The target is a CGGC domain-containing protein from Eubacteriales.

Target sequence: MKRIAMLTCLNATAICSSGGCFKAFNNRDKTFEIYKGEDVELCAFFHCNGCGCDYENDEAFHEKLDRIISMNLDSVHKGVCTFPKGNECEVIKKISERLEKSGVKIIKGTHQ

Starting nanobody, numbered sequentially along the chain: QVQLQESGGGLVQPGGSLRLSCAASGDTSSILVSGWYRQSPGKQRELVATIRNGGNTHHVYSVKGRFTISRENAKNAWYLQMNSLKPEDTGVYYCHALLRFRSESWGQGTQVTVSS

Computed backbone of the complex, before any changes:
């Protein structure tokens, strides 16, 4: 069984229902098509703690990230909202780098 | 604080085997993920394999089927069994621990040389 999560931008949640991300997962569409014919579990849907957070010193966020790391995920899909104006959010990049050190594969995109 | 000590590197012929060991000491309860990295000459350090306390493993594609990571929780130790070694596997191998609260620890490195 593949164990996966989605990582999206907290700011986007002000207007985005995340429906496109879940629809793509449920239909095994776009970046989720690699799971067609496989058992897959969506274990988490999570975000940074917002623009302007001090990633280095945000203890609450690092407790959340430690919990994500402990879930034994195979992959994390990053929503396009983590690339504002085409450039990866700095905090999302740091999150991705730490997840990669745990052996998790980072996949750009959900429904786009 | 977690201290890591590697052992088991050496010179081996192509097709041979080596077993690397990593012993951890200090605050070992803070370890989330145990792993091995390697650095080939002229290249950046790269992930080789990881293992969690529950036994879940990940191996990079280039070593899958040839290398096996394992963990002995009672000893706070983990291992990399390296079979069917190739010259491309030559490099310095580092044990690595991903620790709580954005921390990590590295061993000093052990040389693996695969040469005729």
């Amino acid at each position: 069984m593949k164990r996966i999560a989605m990582l999206t931008c907290l700011n986007a949640t002000a207007i985005c229902s995340s429906g496109g991300c879940f629809k793509a997962f449920n239909n095994r569409d776009k970046t989720f098509e690699i799971y067609k014919g496989e058992d897959v579990e969506l274990c988490a849907f999570f975000h940074c703690n917002g623009c302007g957070c001090d990633y280095e010193n945000d203890e609450a966020f690092h407790e959340k990230l430690d919990r994500i790391i402990s879930m034994n995920l195979d992959s994390v899909h990053k929503g396009v909202c983590t690339f504002p104006k085409g450039n990866e959010c700095e905090v999302i990049k740091k999150i991705s780098e730490r997840l990669e050190k745990s052996g998790v594969k980072i996949i750009k995109g959900t429904h786009q | 604080q977690v201290q890591l000590q590697e052992s088991g590197g050496g010179l081996v012929q192509p097709g041979g085997s080596l077993r690397l060991s990593c012993a951890a000491s200090g605050d070992t309860s803070s370890i989330l993920v145990s792993g091995w990295y390697r650095q080939s000459p002229g290249k950046q350090r790269e992930l080789v394999a990881t293992i969690r306390n529950g036994g879940n493993t990940h191996h990079v594609y280039s070593v899958k089927g040839r290398f096996t990571i394992s963990r002995e929780n009672a000893k706070n130790a983990w291992y990399l069994q390296m079979n069917s070694l190739k010259p491309e596997d030559t490099g310095v191998y580092y044990c690595h621990a991903l620790l709580r609260f954005r921390s990590e620890s590295w061993g000093q490195g052990t040389q693996v040389t695969v040469s005729s």

All structures here were computed, and every statement about binding is a prediction from a modeled interface, not a measurement.

L32N, in CDR1, made a much poorer predicted binder. The leucine had rested against the target's helical D66 and I69, whereas the asparagine variant could not be docked reliably. A polar amide was probably a poor partner for the hydrophobic I69.

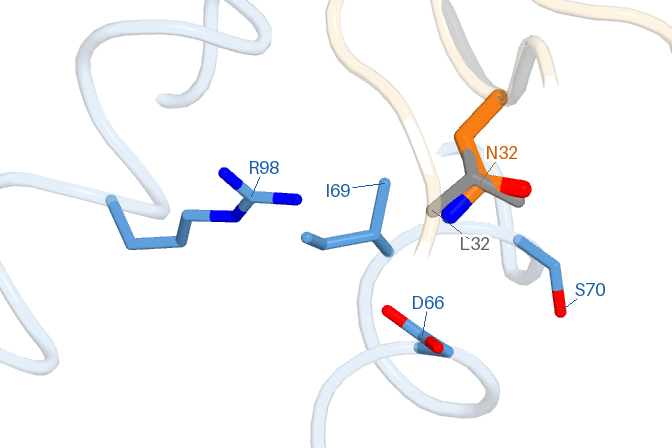
L32N near target D66, I69 and S70, with the old side chain gray, the new one orange and target residues blue. Here and below, any dashes link polar atoms that lie close in one sampled model; the description keeps to bonds found in a majority of the models.

Together, the CDR3 changes L98D, F101Y and S103G were predicted to be very damaging. Binder L98 had touched the target's I69, R98, K101 and S102, while F101 and S103 had made backbone hydrogen bonds to target D66 and R98, respectively. No trustworthy complex emerged, and the loss could not be assigned to one change.

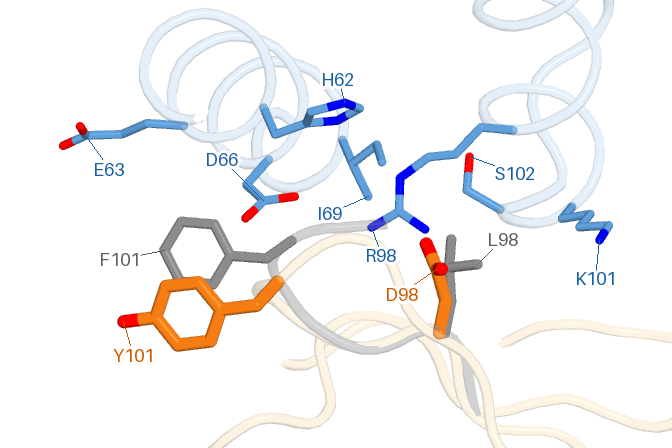
L98D and F101Y overlaid on the earlier pose, near target D66, I69, R98 and K101.

R52N in CDR2, with F101Y and R102N in CDR3, gave a predicted gain. N52 kept a hydrogen bond to the target's loop residue N72 but gave up the arginine's bonds to target I69 and S102, and binder N56 lost its bond to N72. Binder Y101 added a hydrogen bond and packing with target E63. Binder N102 traded a salt bridge with target E56 for a hydrogen bond to Y55, still touching H62. Shorter, neutral side chains may have suited positions 52 and 102, though no single change could be credited. This became the working design.

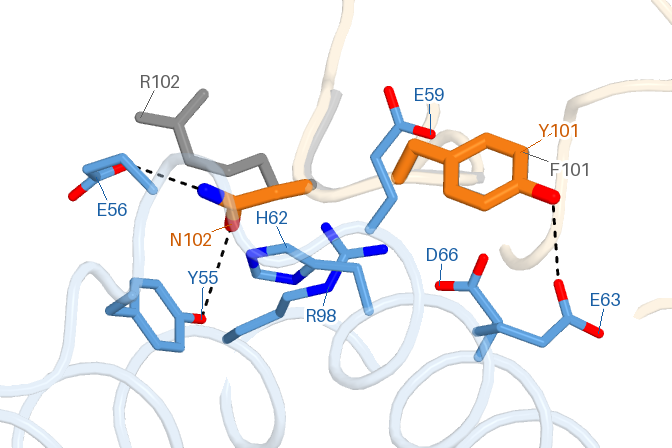
R102N and F101Y near target Y55, E56, H62 and E63.

A large predicted loss followed from L98V, L99M and S103D in CDR3. Before, binder L98 had supplied packing, and L99 and S103 had hydrogen-bonded to target R98 through backbone. Afterward the placement was too uncertain to read contacts from.

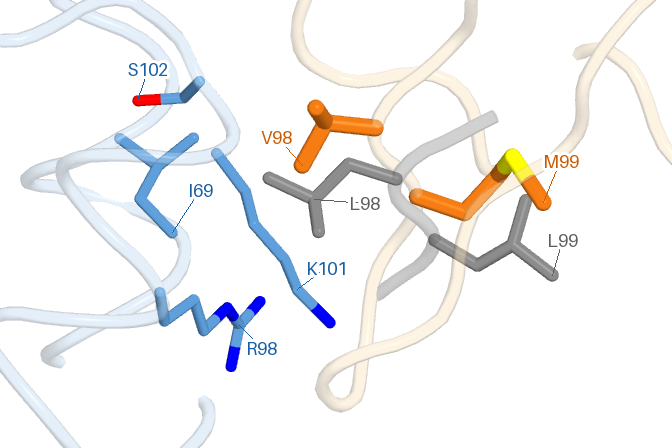
L98V and L99M beside target I69, R98, K101 and S102.

Combining G54R, L98I and R100Y was expected to hurt badly. In CDR2, R54 only grazed the target, as the glycine had. Binder I98 retained just target K101 out of leucine's four partners, while binder Y100 lay against target D66 without arginine's salt bridges to E63 and D66. Either loss could have mattered.

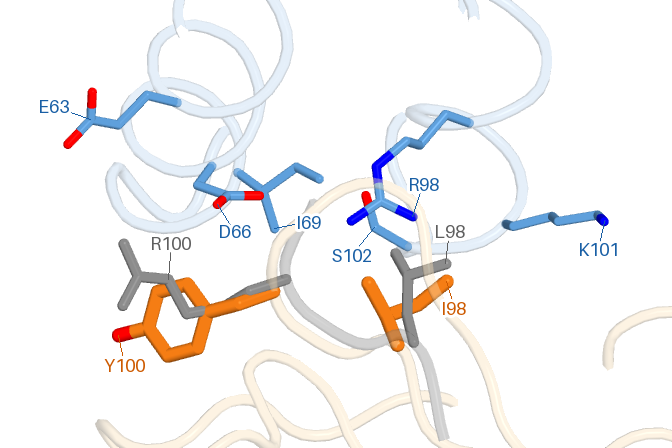
L98I and R100Y near target E63, D66, I69 and K101.

The CDR1 variant V33G was a poorer predicted binder. Valine had packed against target S102, and glycine made no lasting contact. Binder T50, N52 and H58 also lost contacts, although H96 gained one, suggesting that the valine helped seat neighboring CDR2.

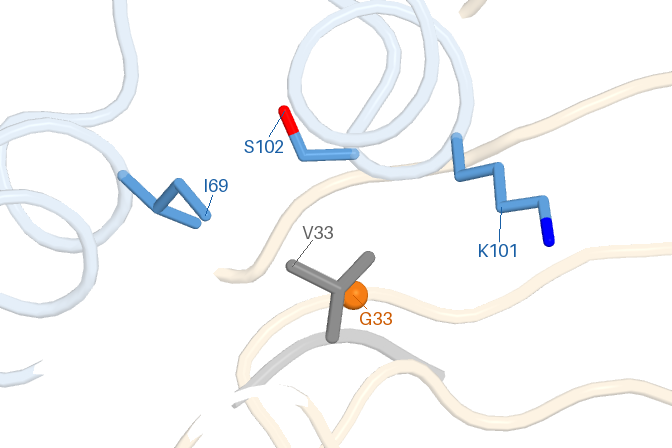
V33G near target I69, K101 and S102.

H58K, in CDR2, was predicted to be advantageous. Histidine had only leaned on target G103. Lysine kept that contact and added hydrogen bonds to target N72 and the backbone of L73, plausibly because its long, flexible chain could bring a donor to this loop. Despite some lost packing at binder R100 and Y101, the change entered the working design.

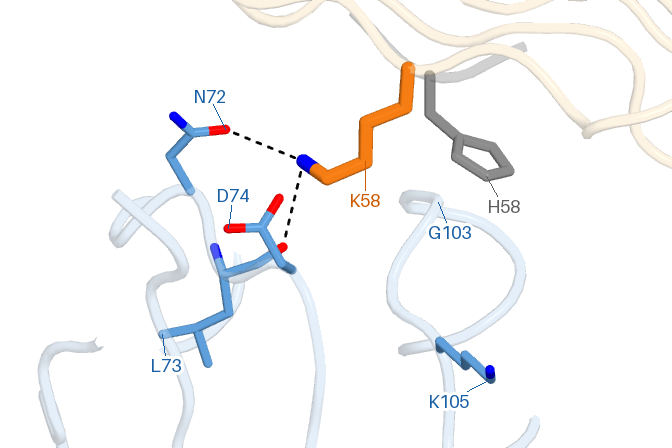
H58K beside target N72, L73, D74 and G103.

With L98E, predicted binding fell sharply. Glutamate formed a salt bridge with target R98 but lost all of leucine's packing, and the hydrogen bonds from binder N102 and S103 disappeared. Pairing charges apparently could not replace a nonpolar group nestled between the target's helices.

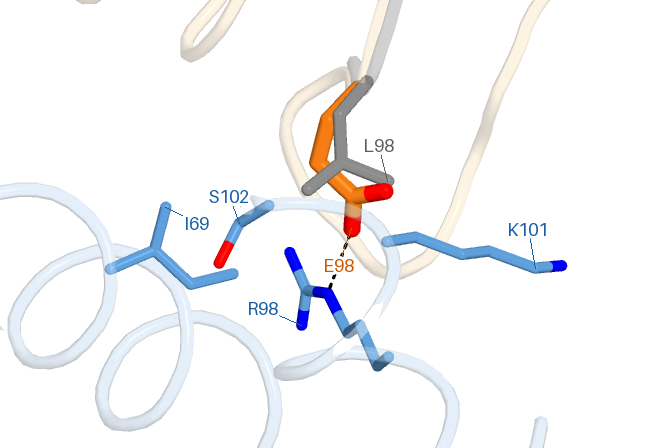
L98E among target I69, R98, K101 and S102.

T50H, in CDR2, also brought a large predicted loss. Threonine had only brushed target residues 101 to 103, whereas histidine hydrogen-bonded to the backbone of target K101 and G103. However, binder K58 lost both its hydrogen bonds and N56 its packing. The larger ring may have displaced its neighbors.

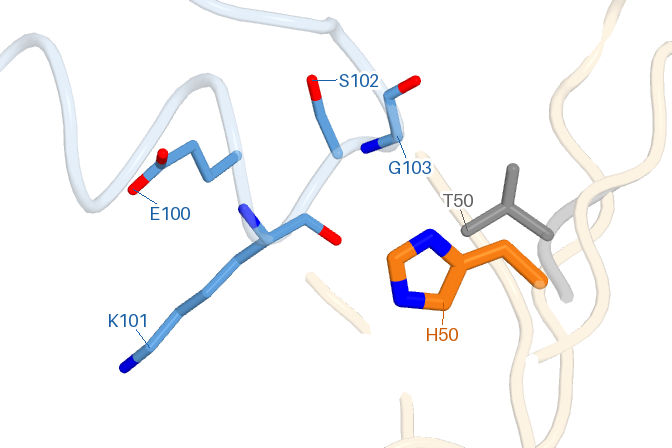
T50H near target K101, S102 and G103.

In CDR3, L99Y was expected to hurt. Both residues engaged target R98 only through backbone, but with tyrosine the bond from binder S103 to R98 was lost. The bulky ring may have disturbed the shape of the binder's loop.

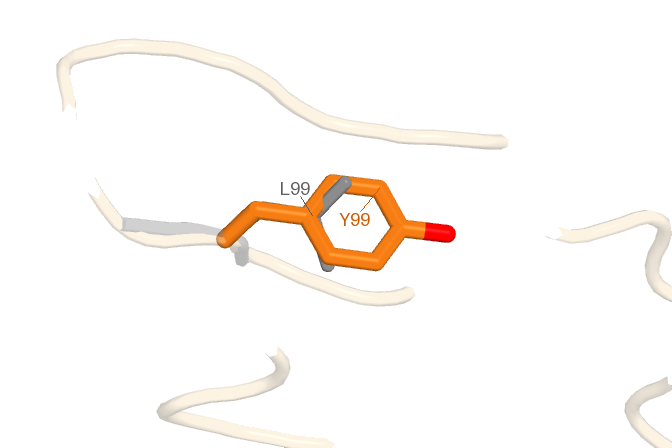
L99Y, with no target residue close enough to be drawn.

L99E was predicted to be tolerated, with essentially no difference in binding. The backbone bond to target R98 persisted. With the side chain clear of the target, its charge presumably mattered little. The working design kept leucine.

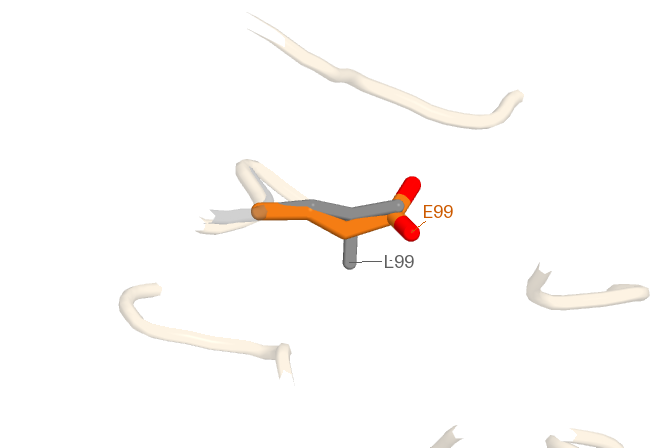
L99E, with no target residue near enough to appear.

R100Y on its own yielded a better predicted binder and joined the working design. Arginine's salt bridge to target D66 gave way to tyrosine packing against the same residue. A broad ring may have covered this helix surface more effectively than a flexible charged chain. In hindsight, the earlier loss with G54R, L98I and R100Y probably came from the other changes, though the background differed.

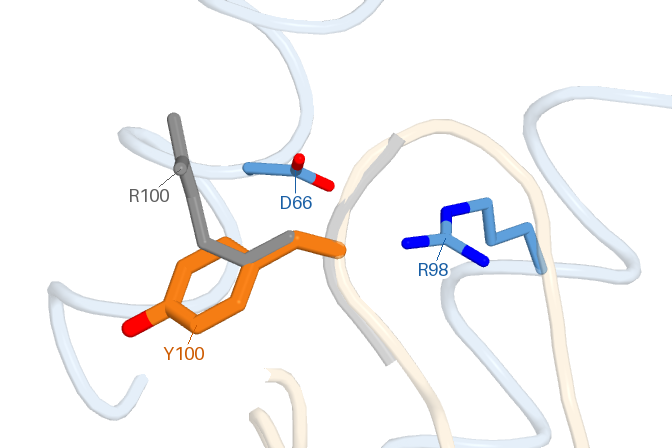
R100Y beside target D66 and R98.

L98F was predicted to be highly damaging. Leucine had been touching target R98, K101 and S102. Phenylalanine exchanged R98 for I69, the nanobody shifted, and binder V33, N56 and K58 each lost a contact. Hydrophobicity alone seemed insufficient here, as the ring was probably too large for the site.

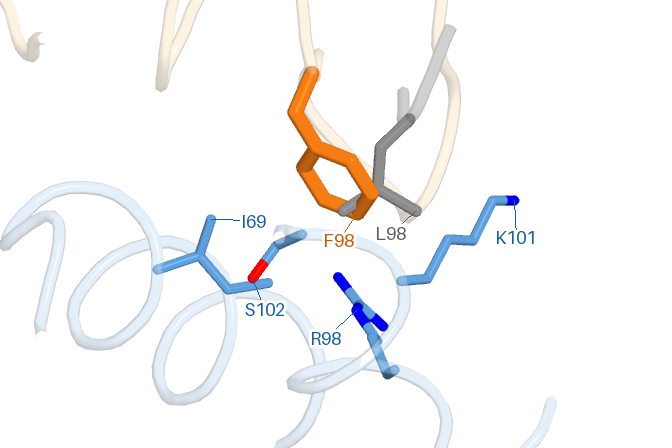
L98F against target I69, R98, K101 and S102.

L98Q likewise made a far poorer predicted binder. Glutamine retained only target S102 of leucine's three partners, and binder S103 lost its bond to target R98. Even an uncharged polar group appeared unable to reproduce leucine's fit.

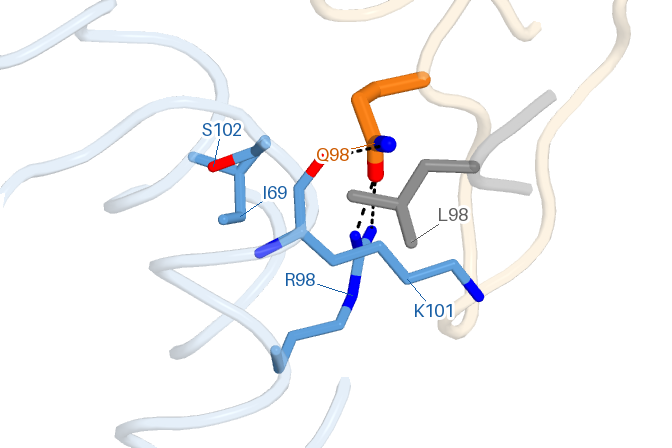
L98Q near target I69, R98, K101 and S102.

Predicted binding stayed about level with N52Q. Asparagine had hydrogen-bonded to target N72, whereas the longer glutamine packed against it and bonded to the backbone of target I69. Either amide seemed able to find a partner, and asparagine was retained.

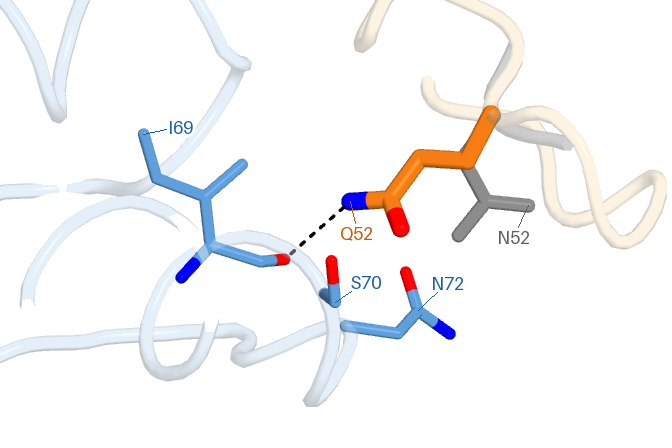
N52Q beside target I69, S70 and N72.

The combination of L32H, L98I and E104M produced a large predicted loss. It replaced both packing leucines and the CDR3 glutamate that had formed a salt bridge with target K101. The model found no dependable binding arrangement, so the individual effects remained unknown.

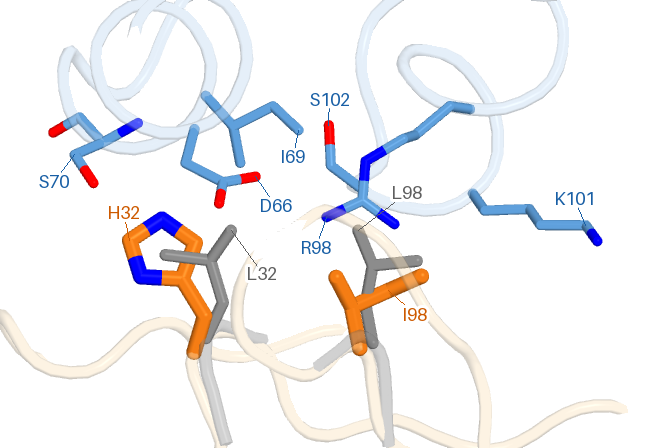
L98I and L32H overlaid on the earlier pose, near target D66, I69, K101 and S102.

Y100D was expected to hurt severely. Where tyrosine had packed on target D66, aspartate scarcely reached D66 or R98, and binder Y101 lost contact with target H62. A short acid offered little surface and was probably repelled by D66, which both arginine and tyrosine had engaged.

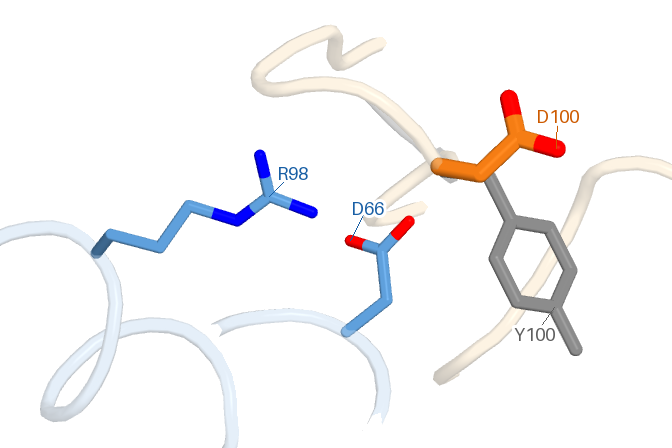
Y100D near target D66 and R98.

Y101F left predicted binding roughly unchanged. Phenylalanine preserved the packing on target H62 and the backbone bond to D66, and also touched E59. The hydroxyl therefore seemed dispensable by this stage, though the working design kept tyrosine.

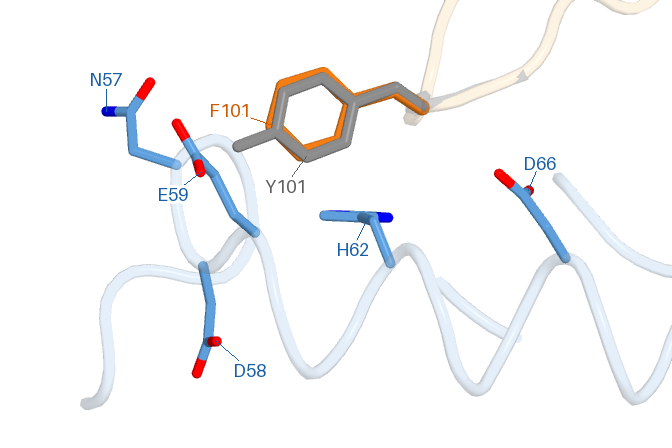
Y101F beside target E59, H62 and D66.

The best design overall carried R52N, H58K, R100Y, F101Y and R102N. It was a much better predicted binder than the starting nanobody, with a confidently modeled interface.

Final sequence: QVQLQESGGGLVQPGGSLRLSCAASGDTSSILVSGWYRQSPGKQRELVATINNGGNTKHVYSVKGRFTISRENAKNAWYLQMNSLKPEDTGVYYCHALLYYNSESWGQGTQVTVSS

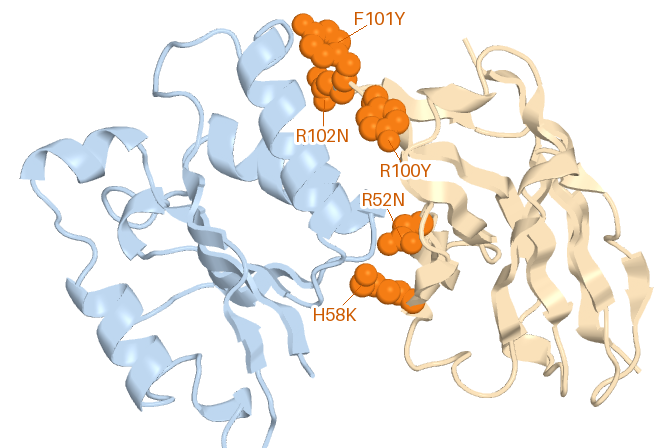
The final complex, with the target pale blue, the binder pale orange and side chains that differ from the start shown as orange spheres.

For this target, the predictions favored nonpolar side chains fitted closely against its helices. Leucine at binder position 98, against target R98, K101 and S102, stood out: acidic, amide and aromatic replacements each caused a large predicted loss, as did every combination that altered it. Binder L32, on target D66 and I69, and V33, on target S102, also appeared worth keeping. Tyrosine was preferred at binder position 100, over target D66, and either tyrosine or phenylalanine served at 101, by target H62.

At the target's N72 loop, the predictions favored hydrogen-bonding side chains, with lysine at binder position 58 and either amide at 52. The best design also had binder N102 against target Y55 and H62, E104 paired with target K101, and backbone bonds from L99 and S103 to target R98, although the separate value of these contacts was not established. The changes to avoid were polar replacements for the leucines at binder positions 32 and 98, glycine at 33, aspartate at 100, and bulky rings at 50, 98 or 99. A new hydrogen bond or salt bridge was not expected to help when it came at the cost of the surrounding fit.